# Fitting a nanobody to a mixed surface on lumazine synthase

The chemical problem at this site is that greasy and polar groups sit side by side. A tryptophan, valines and a leucine share the surface with glutamines, a serine and an arginine, so a binder has to cover nonpolar atoms without stranding polar ones away from water. The target is bacterial 6,7-dimethyl-8-ribityllumazine synthase, an enzyme of riboflavin biosynthesis. All structures and binding effects here are computed, and none has been tested experimentally.

Target sequence: MRLAIVASRFNEALASKLLERAQAEARKHGAEAIIVSVPGALEIPVVLQWLAQSGRYDALVALGAVIRGETYHFEVVANESARGVMDVALESGLPIANGILTTEDEAQAEARLEKGAEAVRVALEMAKLRHRLHEER

Starting nanobody: QVQLVESGGGLVQAGGSLRLSCAASGSLDGLLLMGWYRQAPGKQRELVATIYAGGKITYADSVKGRFTISRDNAKNTVYLQMNSLKPEDTAVYYCRHLLLEDGELNFYWGQGTQVTVSS

Computed backbone of the complex, before any changes:
Amino acid sequence: MRLAIVASRFNEALASKLLERAQAEARKHGAEAIIVSVPGALEIPVVLQWLAQSGRYDALVALGAVIRGETYHFEVVANESARGVMDVALESGLPIANGILTTEDEAQAEARLEKGAEAVRVALEMAKLRHRLHEER
Amino acid sequence: QVQLVESGGGLVQAGGSLRLSCAASGSLDGLLLMGWYRQAPGKQRELVATIYAGGKITYADSVKGRFTISRDNAKNTVYLQMNSLKPEDTAVYYCRHLLLEDGELNFYWGQGTQVTVSS
């Protein structure tokens, strides 16, 4: 099972903890995981598209930490990154798990770091489902 | 290290055709996409056509129906068939590949080949 993880560097301390949880989960399942680092959550969807259309991976995972600030910018980043992830998944037909945290503060994000591992589990489950459906043809 | 060499450019009359080739040397492990760009005098470089390693193809609106991108994996070569050429297609055409190498996204560019379409 070949996995690619696209991880945002924004909020680096939280981002690296989230990534560590995802990598540990991939190792636990014996999945080969390639990591691609990007500056922020808005850069994730285009990289997912490049990877999805390469034909090299069975599933993808998006990781990042988006913390609310004082401006509307948080909502733009959170909504548009999530929309982009969904658009790539639907257009490509490749499973993509969204592990981007969108929270009101750092404490909420710290409490949800397990989302990194969960996203890997979801990606692997969806990859298996996709393989089964292709075999029935 | 990947090197890209374009060929096939030249002078052609409006309505004519040209076929550009982009030959790649070096390892293509990690190849994600291949594409053609062009830059006309005084303008910004613009995307013309993309072929993803998995086979999906996209075109700029200005060339749809006239240009066709294709690849020959045995020769590590990407082609751009340009039909019904117009003077506004005059530009230097560049080949670009994107590879994922040890977790890094690396773009490789060719030197460019001149296409001139006379009226």

Numbering runs sequentially along each chain and follows no antibody scheme.

## The loops around the target helix

Round 1 makes F107A in CDR3, where the binder's Phe107 grazes target Trp50. Predicted affinity is reduced relative to the starting design. Ala107 keeps no steady contact with the target, which suggests that even light cover from a ring is useful beside the indole. Phe107 stays.

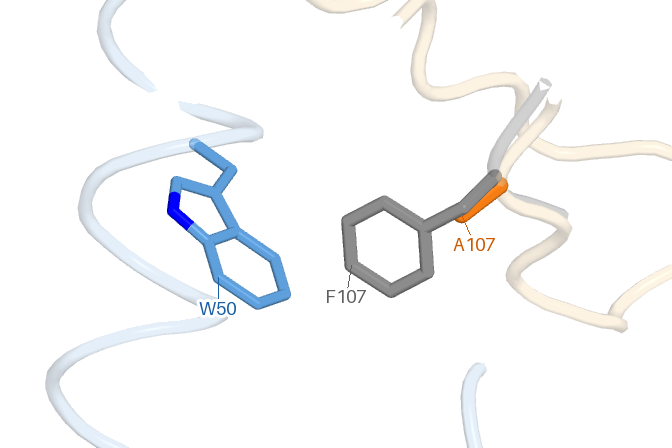
F107A beside target Trp50, with the old side chain in gray, the new one in orange and the target in blue. These views use one predicted model apiece and draw its polar contacts as dashes; some don't hold up in repeat predictions, and the text doesn't count them.

Round 2 tries L31A in CDR1, whose Leu31 lightly touches target Ser54 and Arg56. Swapping in alanine is expected to leave a far weaker binder. The variant cannot be placed reliably on the target. Such faint contacts hardly explain the loss, so the leucine may help to shape its own loop.

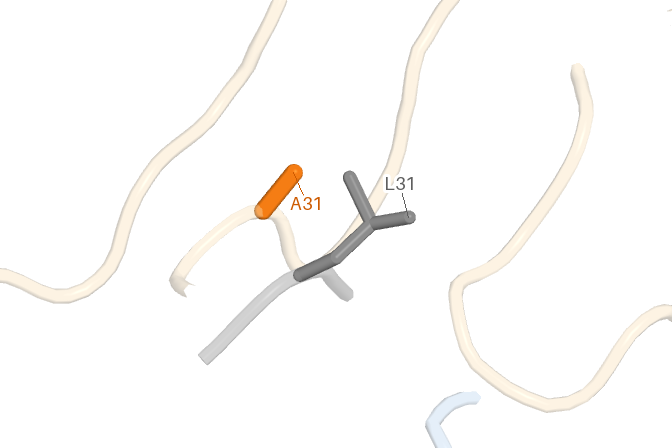
L31A in the binder, with no target residue close enough to be drawn.

Round 3 brings G54D/G55R to CDR2. The binder's Gly54 hydrogen-bonds, backbone to backbone, with target Gln53 and Ser54, while binder Gly55 brushes that glutamine. The binder carrying both mutations is predicted to fall far short of the starting design, and it has no convincing docked position. Glycine permits tight turns and close backbone approaches, and side chains could spoil either, though the blame cannot be divided between the two.

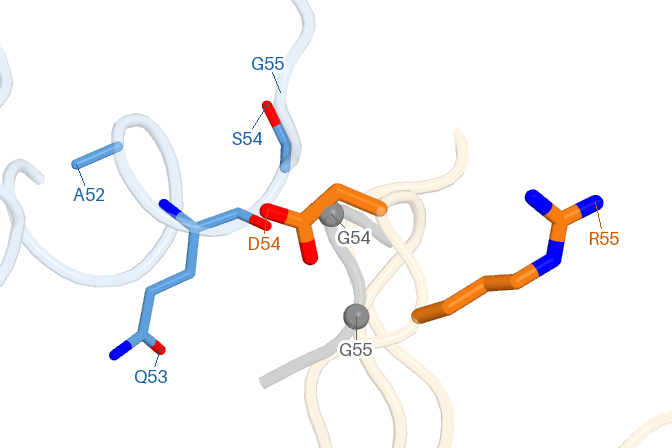
G54D/G55R beside target Ala52, Gln53, Ser54 and Gly55.

Round 4 combines Y52F/G103N. In CDR2, Tyr52 rests against target Trp50 and Gln53, and in CDR3, Gly103 skims target Ile35 and Val36. This variant is predicted to enhance affinity, and it becomes the best design so far.

Phe52 keeps the same partners, while Asn103 adds a faint contact with target Ile34. Dropping the hydroxyl may make the ring cheaper to bury, or asparagine may steady CDR3. Neither mutation is tested alone, and both are carried forward.

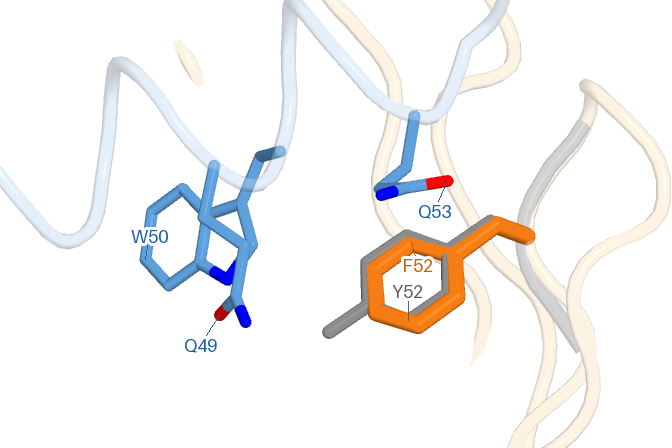
Y52F beside target Gln49, Trp50 and Gln53.

## CDR2 near target Gln53 and Glu91

Round 5 tests F52Y/K56V. The binder's Phe52 lies against target Trp50 and Gln53, and its Lys56 leans on that glutamine while forming a salt bridge with target Glu91. With these mutations, the binder is expected to engage the target far less readily than the best design so far. No dependable pose emerges. Tyrosine was compatible with docking in the starting design, so suspicion falls on losing the lysine, although this pair does not isolate it.

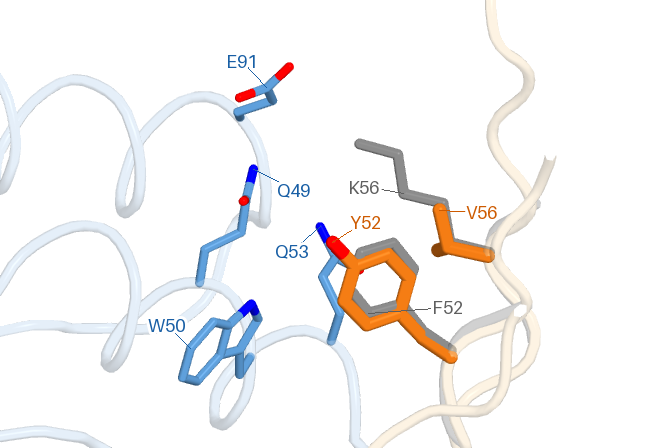
F52Y/K56V with target Gln49, Trp50, Gln53 and Glu91.

Round 6 makes K56I alone, replacing the same binder lysine that meets target Gln53 and Glu91. Computed affinity drops sharply, and the model cannot settle on a binding mode. Isoleucine is uncharged and branches next to the backbone, as valine does. Both probably lack the flexible reach and polar tip that suit this edge of the site, so Lys56 stays.

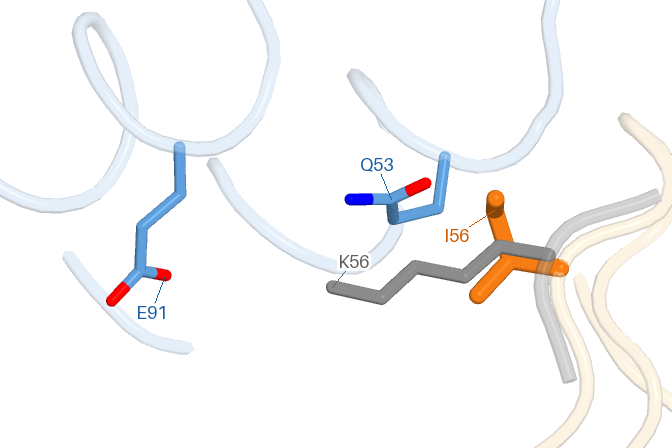
K56I with target Gln53 and Glu91.

## CDR1 beside target Arg56

Round 7 tries L31I. In the best design so far, the binder's Leu31 makes a backbone hydrogen bond to target Arg56. Swapping in isoleucine is predicted to leave about as good a binder, and the hydrogen bond persists. Set against the alanine result, this suggests that the position needs aliphatic bulk but tolerates different branching. With no clear gain, Leu31 is kept.

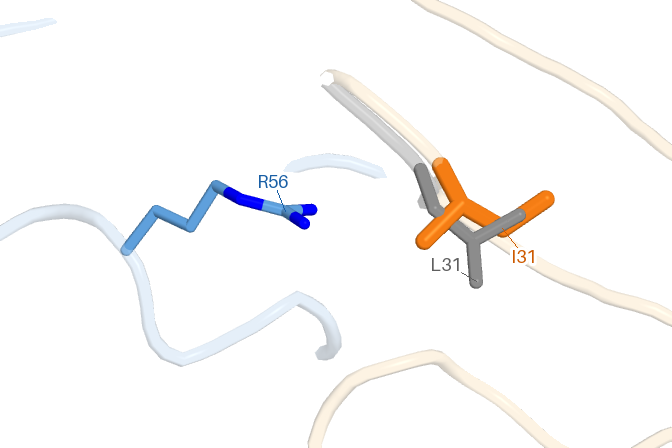
L31I next to target Arg56.

Round 8 moves next door with G30D, at a binder glycine that only just reaches target Arg56. The binder carrying it underperforms the best design so far in predicted binding. Asp30 still only grazes the arginine, although binder Asp29 gains a backbone hydrogen bond to it. Nearby opposite charges do not guarantee a salt bridge, and losing glycine's flexibility may cost more than the new bond returns.

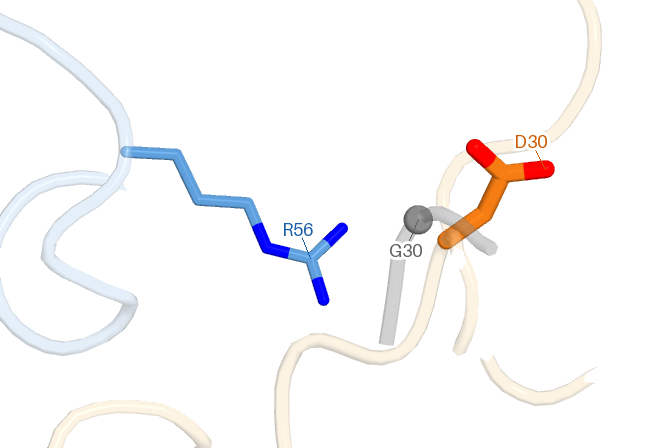
G30D next to target Arg56.

## The patch around target Trp50

Round 9 makes L98I in CDR3, where Leu98 sits against target Trp50. The variant is computed to be affinity-enhancing and becomes the best design so far. Ile98 still contacts the tryptophan, and the binder's Leu32 now presses against it too. Moving a methyl branch plausibly lets CDR1 and CDR3 fit together more closely around the indole, so a mutation's effect can show up in another loop.

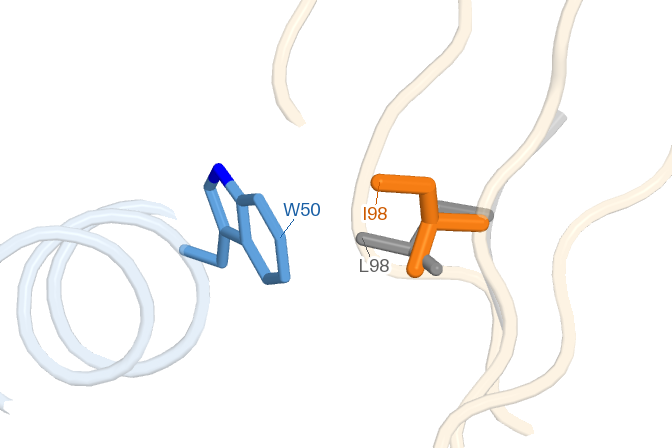
L98I against target Trp50.

Round 10 pairs L32T/I98P. Both original binder residues contact target Trp50, and Leu32 also meets target Leu51. With this pair, the binder is predicted to bind far less readily, and its placement becomes uncertain. Threonine offers less nonpolar surface, while proline restricts the backbone and removes an amide hydrogen. Either could disrupt the patch.

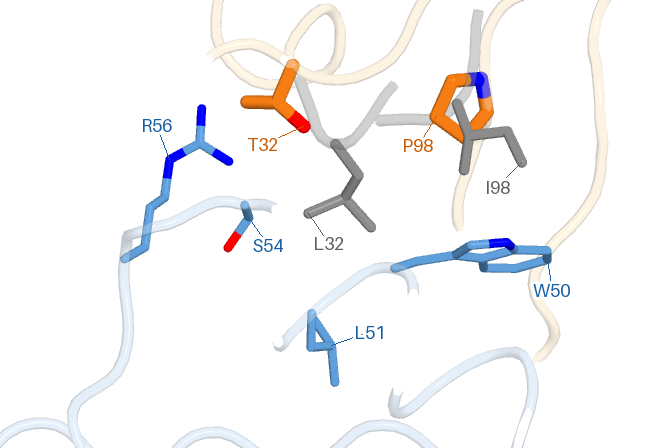
L32T/I98P laid onto the earlier design's pose, with target Trp50, Leu51, Ser54 and Arg56.

Round 11 tests I98E, replacing the binder isoleucine that lies on target Trp50. Modelled affinity is greatly reduced. There is no trustworthy complex to inspect, but the likely problem is the cost of stripping water from a carboxylate in nonpolar surroundings.

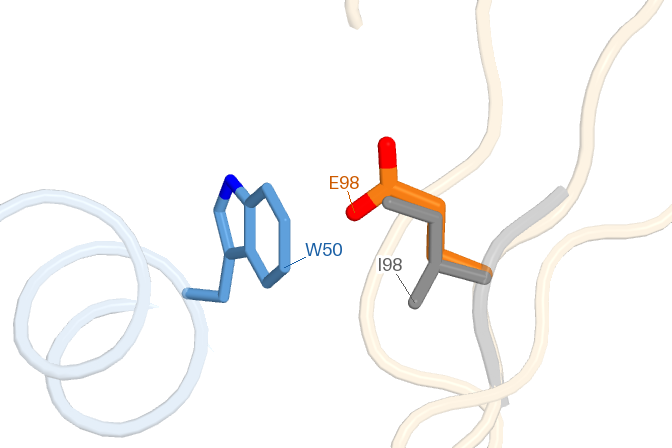
I98E laid onto the earlier design's pose, with target Trp50.

Round 12 tries I98Y at the same contact with target Trp50. Swapping in tyrosine is expected to give a much weaker binder, again without a reliable pose. Aromatic rings can stack on tryptophan, but only when there is room and a suitable angle. This space seems sized for a compact aliphatic group, and Ile98 is retained.

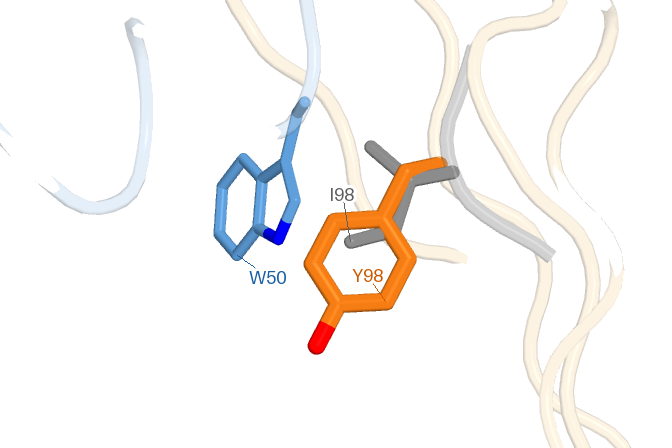
I98Y beside target Trp50.

## The target loop and neighboring strand

Round 13 makes G30R, where the binder's Gly30 lightly touches target Arg56. The binder carrying it is predicted to underperform the best design so far. Arg30 keeps only a marginal contact, and binder Asp29 again picks up a backbone hydrogen bond to target Arg56. Charge repulsion cannot be the whole story, because aspartate also loses here. The missing glycine is the simpler explanation.

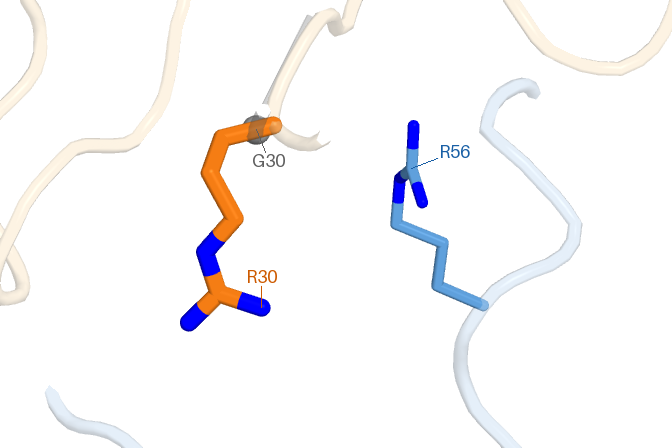
G30R next to target Arg56.

Round 14 tests N103T in CDR3, where Asn103 skims the target strand at Ile34, Ile35 and Val36. This variant is modelled as affinity-lowering. Thr103 makes similarly light contacts, shifted to target Ile35, Val36 and Ser37. That shift explains little by itself. Asparagine and glycine both adopt turn conformations that are awkward for threonine, so loop geometry may be responsible.

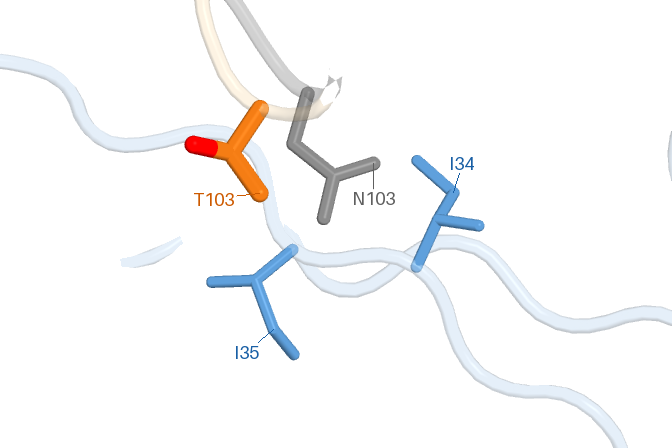
N103T beside target Ile34 and Ile35.

Round 15 makes A53S in CDR2, where Ala53 nestles against target Ser54. With serine, the binder is expected to bind less readily. The snug contact gives way to glancing ones with target Gln53, Ser54 and Arg56. Although these neighbors are polar, the added hydroxyl apparently finds no partner that repays its loss of water.

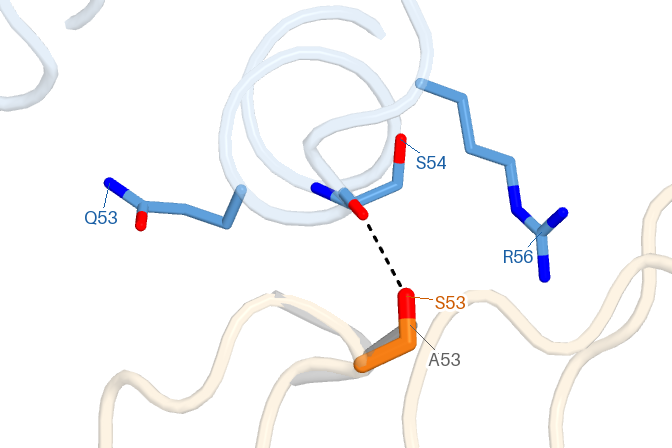
A53S with target Gln53, Ser54 and Arg56.

Round 16 combines K56N/L100N. At this stage the binder's Lys56 rests on target Gln53 without the earlier salt bridge, and its Leu100 covers target Val36. Predicted affinity falls steeply, and no credible docking results. One mutation shortens and neutralizes the lysine, and the other puts an amide at a greasy contact. Since other lysine replacements also fare badly, the separate cost of L100N is unknown.

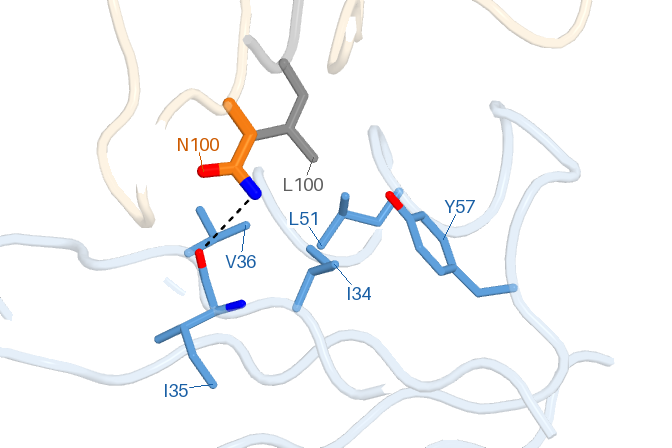
L100N with target Ile34, Ile35, Val36, Leu51 and Tyr57.

Round 17 tries G30Y at the binder glycine that brushes target Arg56. Swapping in tyrosine is predicted to leave a weaker binder. A ring could in principle lie against the guanidinium group, but Tyr30 makes only faint contact. Acidic, basic and aromatic replacements all lose here, which points to a preference for glycine's small size or backbone freedom.

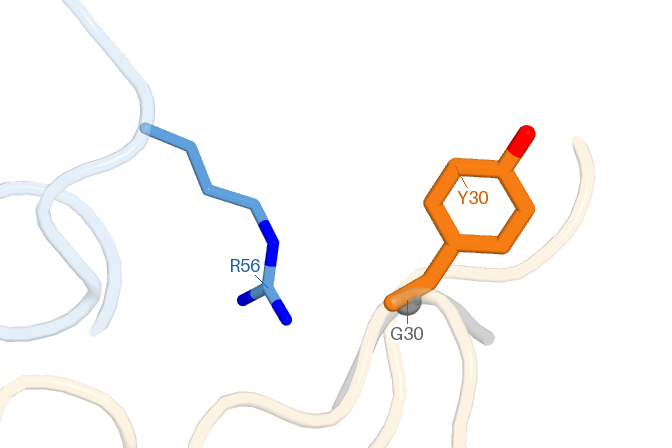
G30Y next to target Arg56.

## The interface as a whole

The best design overall comes from round 9 and carries Y52F/L98I/G103N. It is predicted to bind far better than the starting nanobody, with moderate confidence in the modelled interface.

Final nanobody: QVQLVESGGGLVQAGGSLRLSCAASGSLDGLLLMGWYRQAPGKQRELVATIFAGGKITYADSVKGRFTISRDNAKNTVYLQMNSLKPEDTAVYYCRHILLEDNELNFYWGQGTQVTVSS

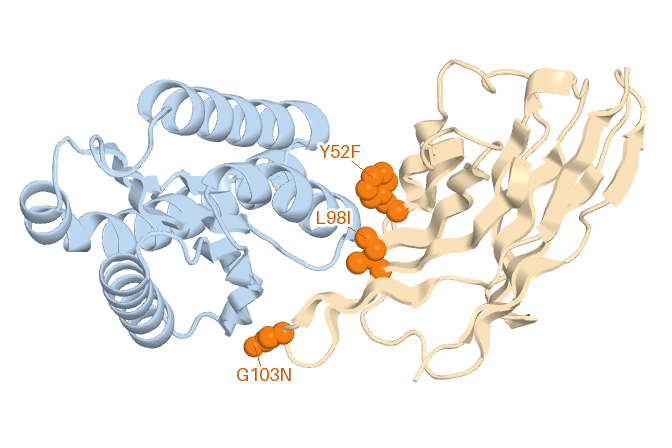
The final complex, with the target in pale blue, the binder in pale orange and the side chains that differ from the start as orange spheres.

The predictions favor a closely fitted nonpolar collar around target Trp50, built from binder Leu32, Leu33, Phe52, Ile98 and Phe107. Position 98 does best with isoleucine among the residues tried, and position 107 prefers its ring to alanine. Binder Leu100 and Leu105 extend the greasy surface onto target Val36, with Leu105 also reaching Val47 and Trp50, although neither leucine is tested alone.

Around that collar, the favored binder has a bulky aliphatic residue at 31, alanine at 53, lysine at 56 and asparagine rather than threonine at 103. It keeps glycine at 30 and the glycine pair at 54 and 55, where the backbone of Gly54 bonds to that of target Gln53.

The predictions argue against a carboxylate or a large ring at binder position 98, a branched hydrophobe at 56, a hydroxyl at 53, and side chains added to those glycines merely because a possible partner is nearby. They favor modest changes that refine the fit around the tryptophan while preserving the shapes of the loops.